# Side-chain variants of a minibinder against a phage recombination protein

The target was a phage recombination protein from Caudoviricetes.

Target sequence: MTELDINIELAKSLGYEYTVENQGFKLFVYINGLKFDPCNNINQAWVLMLDHDISVTKTSNDTFIGLHCLGSRYNNFDNENLCCDDWVEDKKPLVAAMKTILKIRS

Starting binder sequence: SERARRLAEAEDIVRAFRRAVEYPGPEGRELVLEIAELVAGRARRGVTDHDLDFFRRAILRVLLAGIRDGDGAAPTVRRVLDEVRRYVAQ

Predicted structure:
Amino acid sequence: MTELDINIELAKSLGYEYTVENQGFKLFVYINGLKFDPCNNINQAWVLMLDHDISVTKTSNDTFIGLHCLGSRYNNFDNENLCCDDWVEDKKPLVAAMKTILKIRS
Amino acid sequence: SERARRLAEAEDIVRAFRRAVEYPGPEGRELVLEIAELVAGRARRGVTDHDLDFFRRAILRVLLAGIRDGDGAAPTVRRVLDEVRRYVAQ
Repeated sequence: MTELDINIELAKSLGYEYTVENQGFKLFVYINGLKFDPCNNINQAWVLMLDHDISVTKTSNDTFIGLHCLGSRYNNFDNENLCCDDWVEDKKPLVAAMKTILKIRS
Repeated sequence: SERARRLAEAEDIVRAFRRAVEYPGPEGRELVLEIAELVAGRARRGVTDHDLDFFRRAILRVLLAGIRDGDGAAPTVRRVLDEVRRYVAQ
């Protein structure tokens, strides 16, 4: 799955009207005339990560995990009550995060 | 139904444990698979939302141990296995 594919699928999943335009022999996604590239644009990625409870952490193999971390559904006194229900690994940190968003939204 | 939902979530958790085996090395992998079998066994008897929450906390601990410590994760995974064993025994 390419970064273009990921950005397209994110735009679709989020319900945006988008176009795909050729710029210098590379295709980009546009929403309302603005380039949409959360795989490479940290400001766009950050908003999506906050909205979807995504964390990113580095592995011992120089890759990254986009981690979907949730608070525990049951109240108890343990401050270690975070839950995990899914993740995706990728060499690029924003791609790991965006793939995880797509996975939990599917 | 709520029973069907809980079973589906338990099956997802079992699959998550089986995915997590790639990180903690050979000894840790075997321990993670033991955890997965305990979760699967509990799911066959019926799971509560409290059980699912406990198992989701367990998968996070296993995953983080594996991605941070690699082959060194086995002691942490063994502690999680012991906790799951005690939990499902009741």

Every structure here was computed, and every binding outcome is a prediction from the modeled interface, not a measurement.

## The strand from target Leu82 to Glu89

The first variant changed binder arginine 56 to tyrosine and arginine 57 to phenylalanine, both in helix 3. When the pair was modeled, the complex was destabilized, so the starting design remained the running best. Arg56 had rested against target Cys83, close to the like charge of target Arg73, and Arg57 had leaned on target Asn81. With aromatic rings replacing these flexible, charged side chains, the binder could not be placed reliably, and neither mutation could be blamed individually.

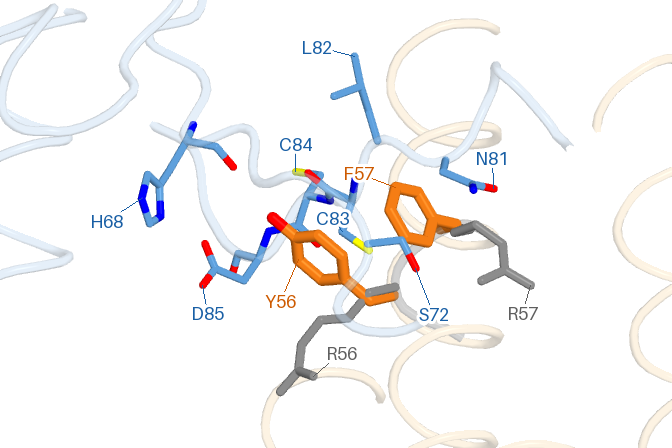
Binder arginine 56 to tyrosine and arginine 57 to phenylalanine, overlaid on the earlier pose, with old side chains gray, new ones orange, and target residues including Asn81 and Cys83 blue. Here and below, any dashes link polar atoms that lie close in one sampled model; the text counts only contacts that most of the models share.

Changing binder alanine 16 to asparagine, in helix 1, seemed to help predicted binding greatly, and this variant became the running best. Alanine had simply sat against target Trp87. Asparagine kept that contact and added a hydrogen bond to the backbone of target Asp85. An exposed strand can leave backbone groups without partners, and a short amide is well suited to satisfying them, which probably explained the gain.

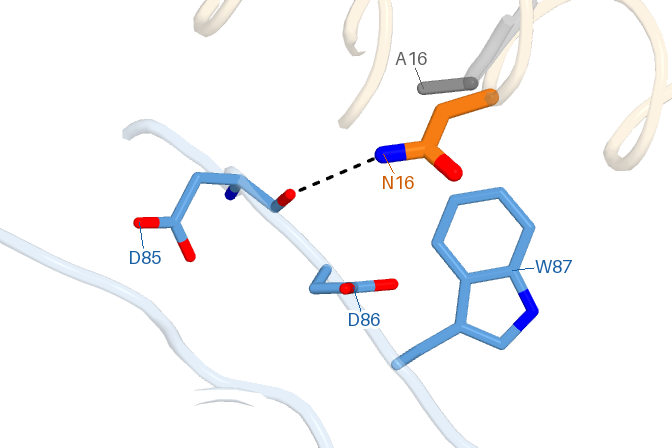
Binder alanine 16 to asparagine, beside target Asp85, Asp86 and Trp87.

With leucine 63 changed to valine in helix 3, the binder's affinity was predicted to fall sharply, and leucine stayed. Leu63 had lain against target Trp87, whereas the valine variant gave no trustworthy pose. Valine is shorter and less comfortable in a helix, so it may have failed to reach the indole ring or unsettled the helix.

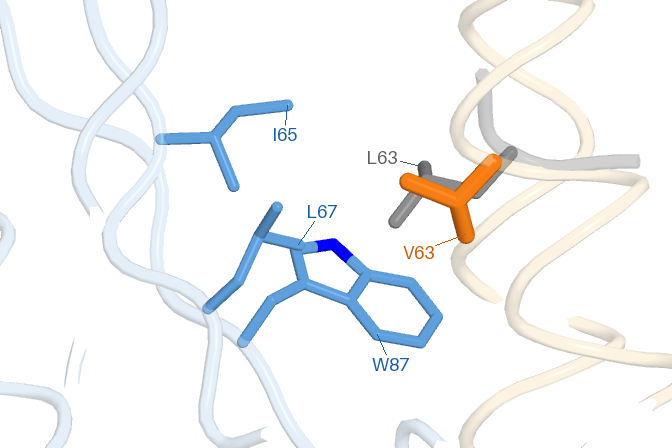
Binder leucine 63 to valine, with target Ile65, Leu67 and Trp87.

When binder asparagine 16 to isoleucine was modeled, the complex was strongly destabilized, so Asn16 was kept. No dependable pose emerged, but an isoleucine side chain cannot reproduce the hydrogen bond to the target's Asp85 backbone, however it might fit against target Trp87. With alanine and isoleucine both far behind asparagine, the position appeared to need a polar group more than hydrophobic bulk.

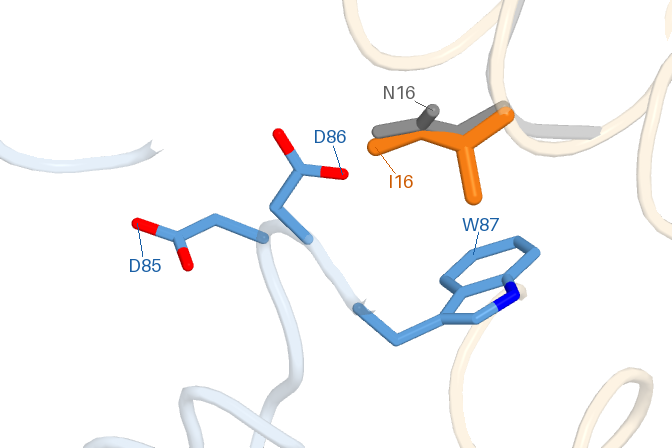
Binder asparagine 16 to isoleucine, overlaid on the earlier pose, near target Asp85, Asp86 and Trp87.

## The loop around target Ser72

Binder aspartate 53 to threonine, in helix 3, seemed not to matter for predicted binding, and the running best was unchanged. The aspartate had hydrogen-bonded to target Ser72 and nestled against that residue and Tyr74. Threonine only grazed target Cys83, and binder His50 also lost its contact with target Tyr74. That so much could go without a clear cost suggested that these loop contacts contributed little.

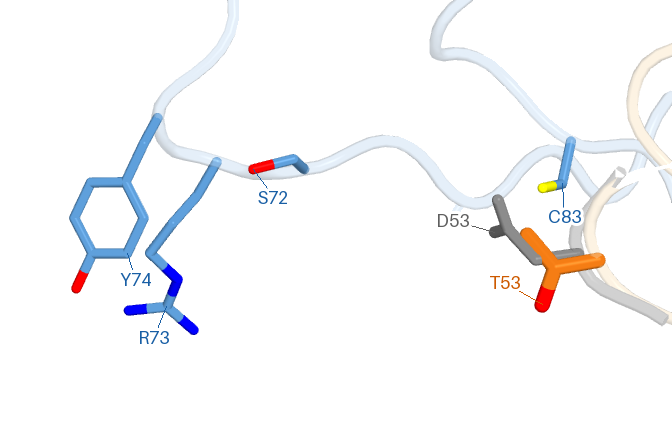
Binder aspartate 53 to threonine, with target Ser72, Arg73, Tyr74 and Cys83.

## The acidic pair, target Asp85 and Asp86

A binder carrying aspartate 12 to lysine, in helix 1, was expected to gain affinity, and it became the running best. Asp12 had made no lasting contact with the target. Lysine formed salt bridges with target Asp85 and Asp86 and lay along the latter. The likely benefit came from replacing a short acid with a long, positively charged side chain opposite an acidic patch.

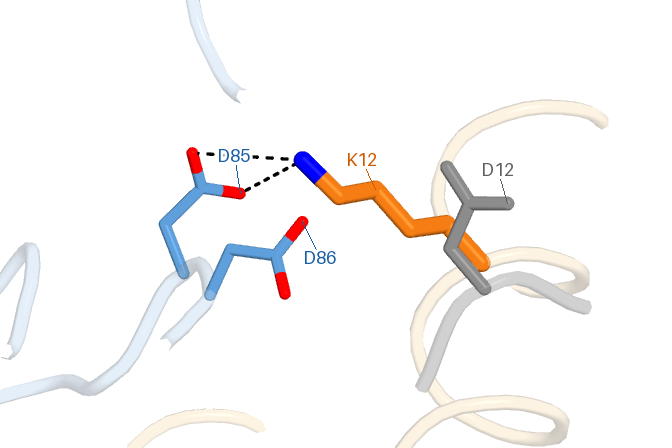
Binder aspartate 12 to lysine, opposite target Asp85 and Asp86.

Modeling binder arginine 19 to alanine, further along helix 1, left the complex much less stable, and the mutation was dropped. Arg19 had formed a salt bridge with target Asp86, hydrogen-bonded to the backbone of target Trp87 and pressed against that residue. Alanine retained only a glancing contact with the tryptophan. The arginine's interactions apparently far outweighed any repulsion from nearby target Lys103.

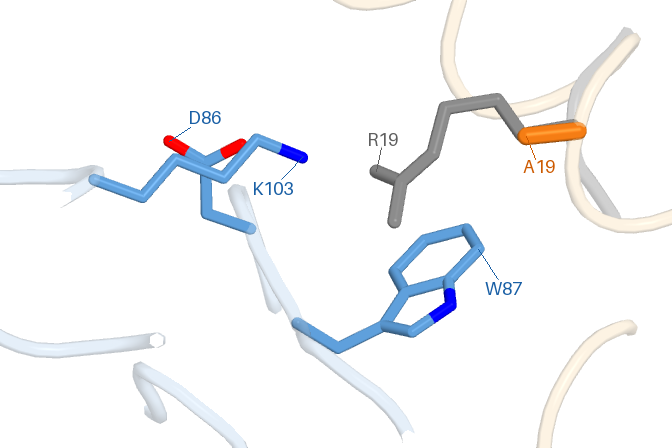
Binder arginine 19 to alanine, with target Asp86, Trp87 and Lys103.

Binder lysine 12 to serine appeared to hurt predicted binding badly, so Lys12 remained. Serine had no persistent target contact, and the salt bridges to target Asp85 and Asp86 disappeared. Over in helix 3, binder Leu60 also lost touch with target Cys69. The result suggested that merely removing the original acid was not enough, and that the lysine's charge and reach mattered in themselves.

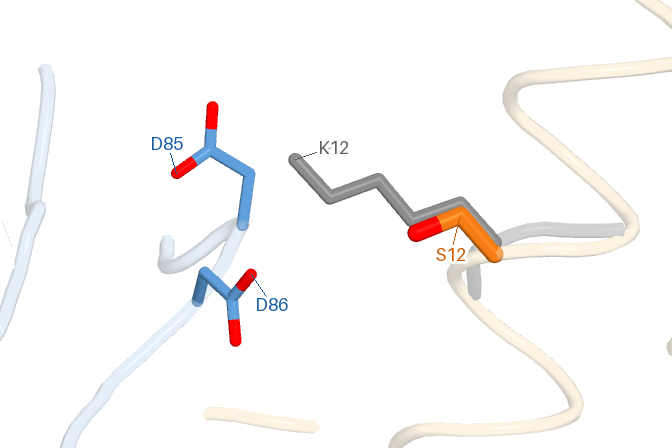
Binder lysine 12 to serine, opposite target Asp85 and Asp86.

## Along binder helix 3 and its neighbor

With isoleucine 67 changed to alanine, at the far end of helix 3, the binder's affinity was predicted to hold steady, and the running best kept isoleucine. Alanine gave up the contact with target Ile65 but still met target Thr59 and preserved the backbone hydrogen bonding to target Ser60. Meanwhile, binder Tyr23 picked up a contact with target Ile65. Bonds made by the main chain need no particular side chain, which may explain the tolerance.

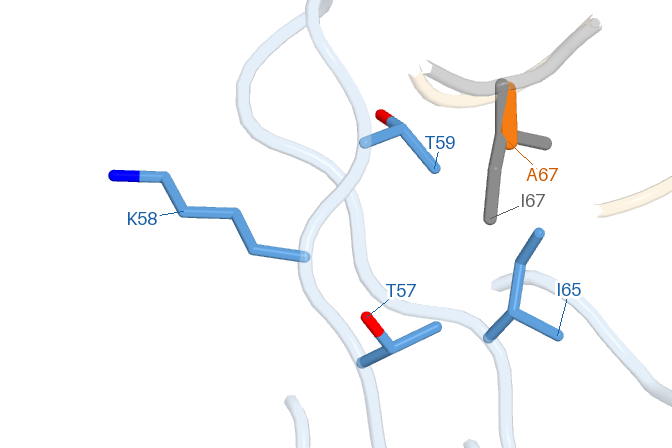
Binder isoleucine 67 to alanine, near target Thr57, Thr59 and Ile65.

When binder aspartate 49 to proline was modeled, at the other end of that helix, the complex was destabilized, and aspartate stayed. Asp49 had only brushed target Arg73 and Tyr74. Proline sat more fully against the tyrosine, while binder Leu60 lost its contact with target Cys69. A small shift of the helix was possible, but the local contacts did not explain the decline.

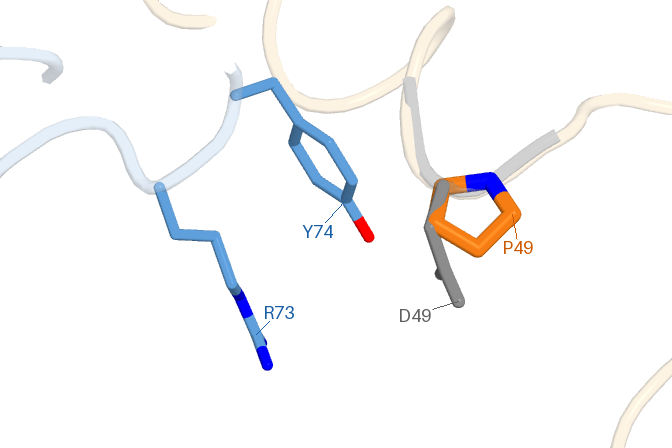
Binder aspartate 49 to proline, beside target Arg73 and Tyr74.

The next variant combined binder valine 21 to alanine, in helix 1, with isoleucine 59 to leucine, in helix 3. Together they seemed to help predicted binding, and both entered the running best. Position 21 made no sustained target contact before or after. Position 59 switched partners, from target Trp87 to target Cys84.

Elsewhere, binder Tyr23 gained a hydrogen bond and close contact with target Trp87, and binder Glu22 no longer sat near the like charge of target Glu89. The helices may have settled more comfortably onto the strand, although neither mutation was tested alone.

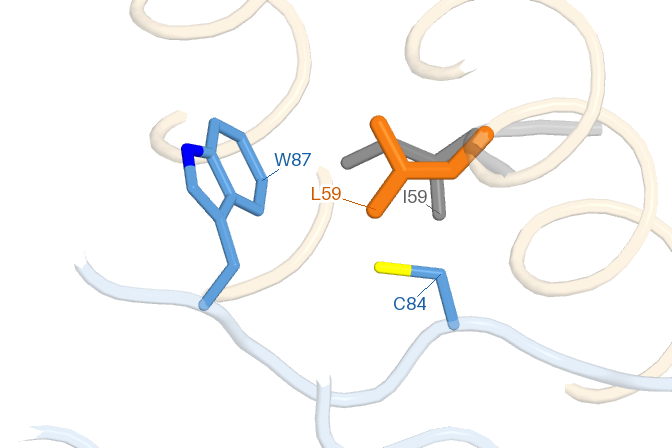
Binder isoleucine 59 to leucine, with target Cys84 and Trp87.

Carrying aspartate 49 to proline on this new background, the binder was expected to keep about the same affinity, and the mutation was not adopted. Here Asp49 had rested on target Tyr74, whereas proline made no regular target contact. The same mutation had now been harmful in one setting and neutral in another, and contact with the tyrosine did not track the outcome.

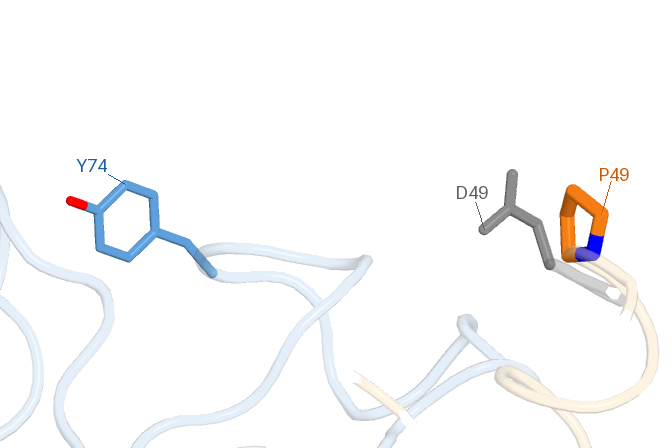
Binder aspartate 49 to proline, beside target Tyr74.

## Around target Cys83 and Asp85

When binder alanine 20 to isoleucine and arginine 56 to leucine were modeled together, the complex was severely destabilized, and neither was kept. Ile20 touched target Trp87, as alanine had. Leu56 lay against target Cys83 and Asp85 but lacked the main-chain hydrogen bond that Arg56 had made with target Cys84.

Binder Lys12 also lost its salt bridge to target Asp85, and binder Tyr23 lost its hold on target Trp87. The larger residue at position 20 might have crowded the tryptophan, but this variant alone could not apportion the damage.

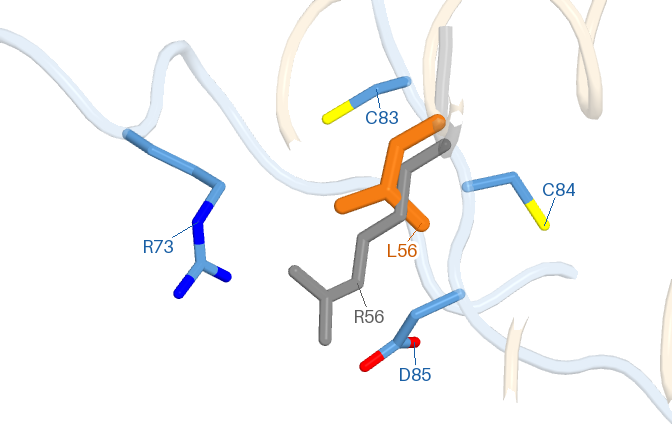
Binder arginine 56 to leucine, with target Arg73, Cys83, Cys84 and Asp85.

Pairing binder lysine 12 to arginine with aspartate 53 to arginine seemed to hurt predicted binding, so the running best stood. Arg12 preserved the salt bridges to target Asp85 and Asp86, though it now leaned on the former. Arg53 gave up the contacts with target Ser72 and Tyr74 and scarcely reached target Cys83, while binder Arg56 gained contact with target Cys84 and Asp85.

Threonine at position 53 had shed the same loop contacts harmlessly, so their loss was a poor explanation. Extra positive charge in the region of target Arg73 was one possibility, but the effects of the mutations could not be separated.

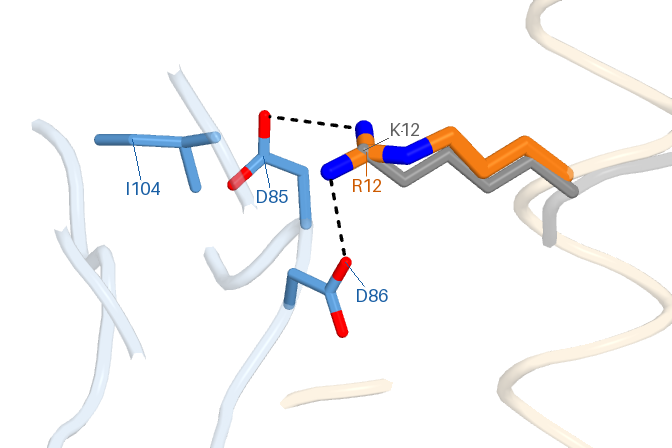
Binder lysine 12 to arginine, with target Asp85, Asp86 and Ile104.

With arginine 57 changed to methionine, the binder's computed affinity held about level, and arginine was retained. Arg57 had lain against target Asn81 and Cys83, whereas methionine met target Asn81 and Phe77. Binder Leu60 also lost its contact with target Cys83. The charge at position 57 looked dispensable, perhaps because another long, flexible side chain could cover a similar surface.

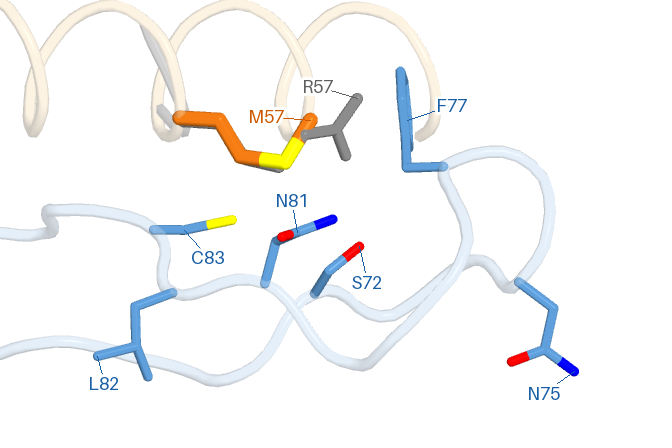
Binder arginine 57 to methionine, near target Phe77, Asn81 and Cys83.

When binder arginine 56 to leucine was modeled alone, the complex was destabilized, and Arg56 stayed. Leucine kept the contact with target Cys83 and the main-chain bond to target Cys84, and it also settled against target Asp85. However, binder Lys12 lost its salt bridge to that aspartate, and binder Leu59 parted from target Cys84. Target Arg73 gained a salt bridge with binder Glu9 but also came near the like charge of binder Arg5.

Both Leu56 variants lost the bridge to target Asp85, suggesting that a hydrophobic neighbor suited this acid poorly. The decline was smaller than with the double mutation, so Ile20 had probably added harm of its own.

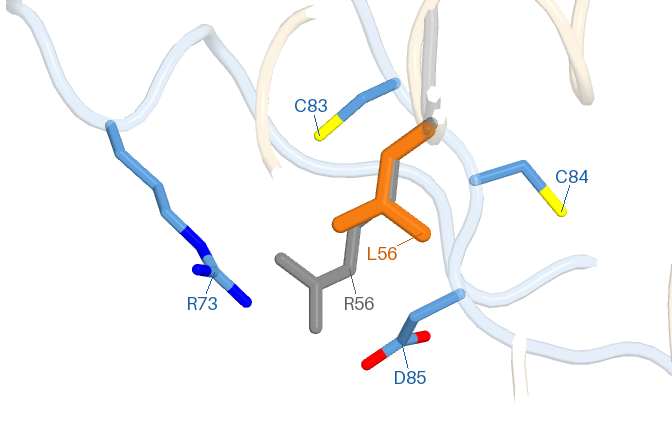
Binder arginine 56 to leucine, among target Arg73, Cys83, Cys84 and Asp85.

## The interface as a whole

The best design overall carried aspartate 12 to lysine, alanine 16 to asparagine, valine 21 to alanine and isoleucine 59 to leucine. It was predicted to bind far better than the start, and its interface was modeled with confidence.

Final binder sequence: SERARRLAEAEKIVRNFRRAAEYPGPEGRELVLEIAELVAGRARRGVTDHDLDFFRRALLRVLLAGIRDGDGAAPTVRRVLDEVRRYVAQ

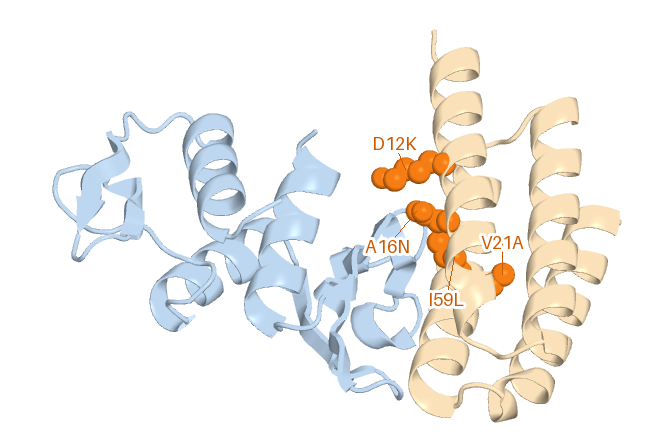
The whole final complex, with the target pale blue, the binder pale orange, and side chains that differ from the start as orange spheres.

The predictions favored a binder that gripped the target strand around Asp85, Asp86 and Trp87. On binder helix 1, that meant a long positive side chain at position 12, an asparagine at 16 to bond with the target backbone, and an arginine at 19 to engage both acid and tryptophan. On helix 3, they favored leucine at 63 against target Trp87 and arginine at 56 beside target Cys83. Binder Ala21 and Leu59 were favored as a pair, and position 20 was probably best left small.

Binder positions 53, 57 and 67 tolerated threonine, methionine and alanine, respectively, while proline at 49 offered no gain. The predictions argued against short side chains at 12, 19 or 63 and hydrophobic ones at 16 or 56. They also disfavored aromatic rings together at 56 and 57, and arginines together at 12 and 53.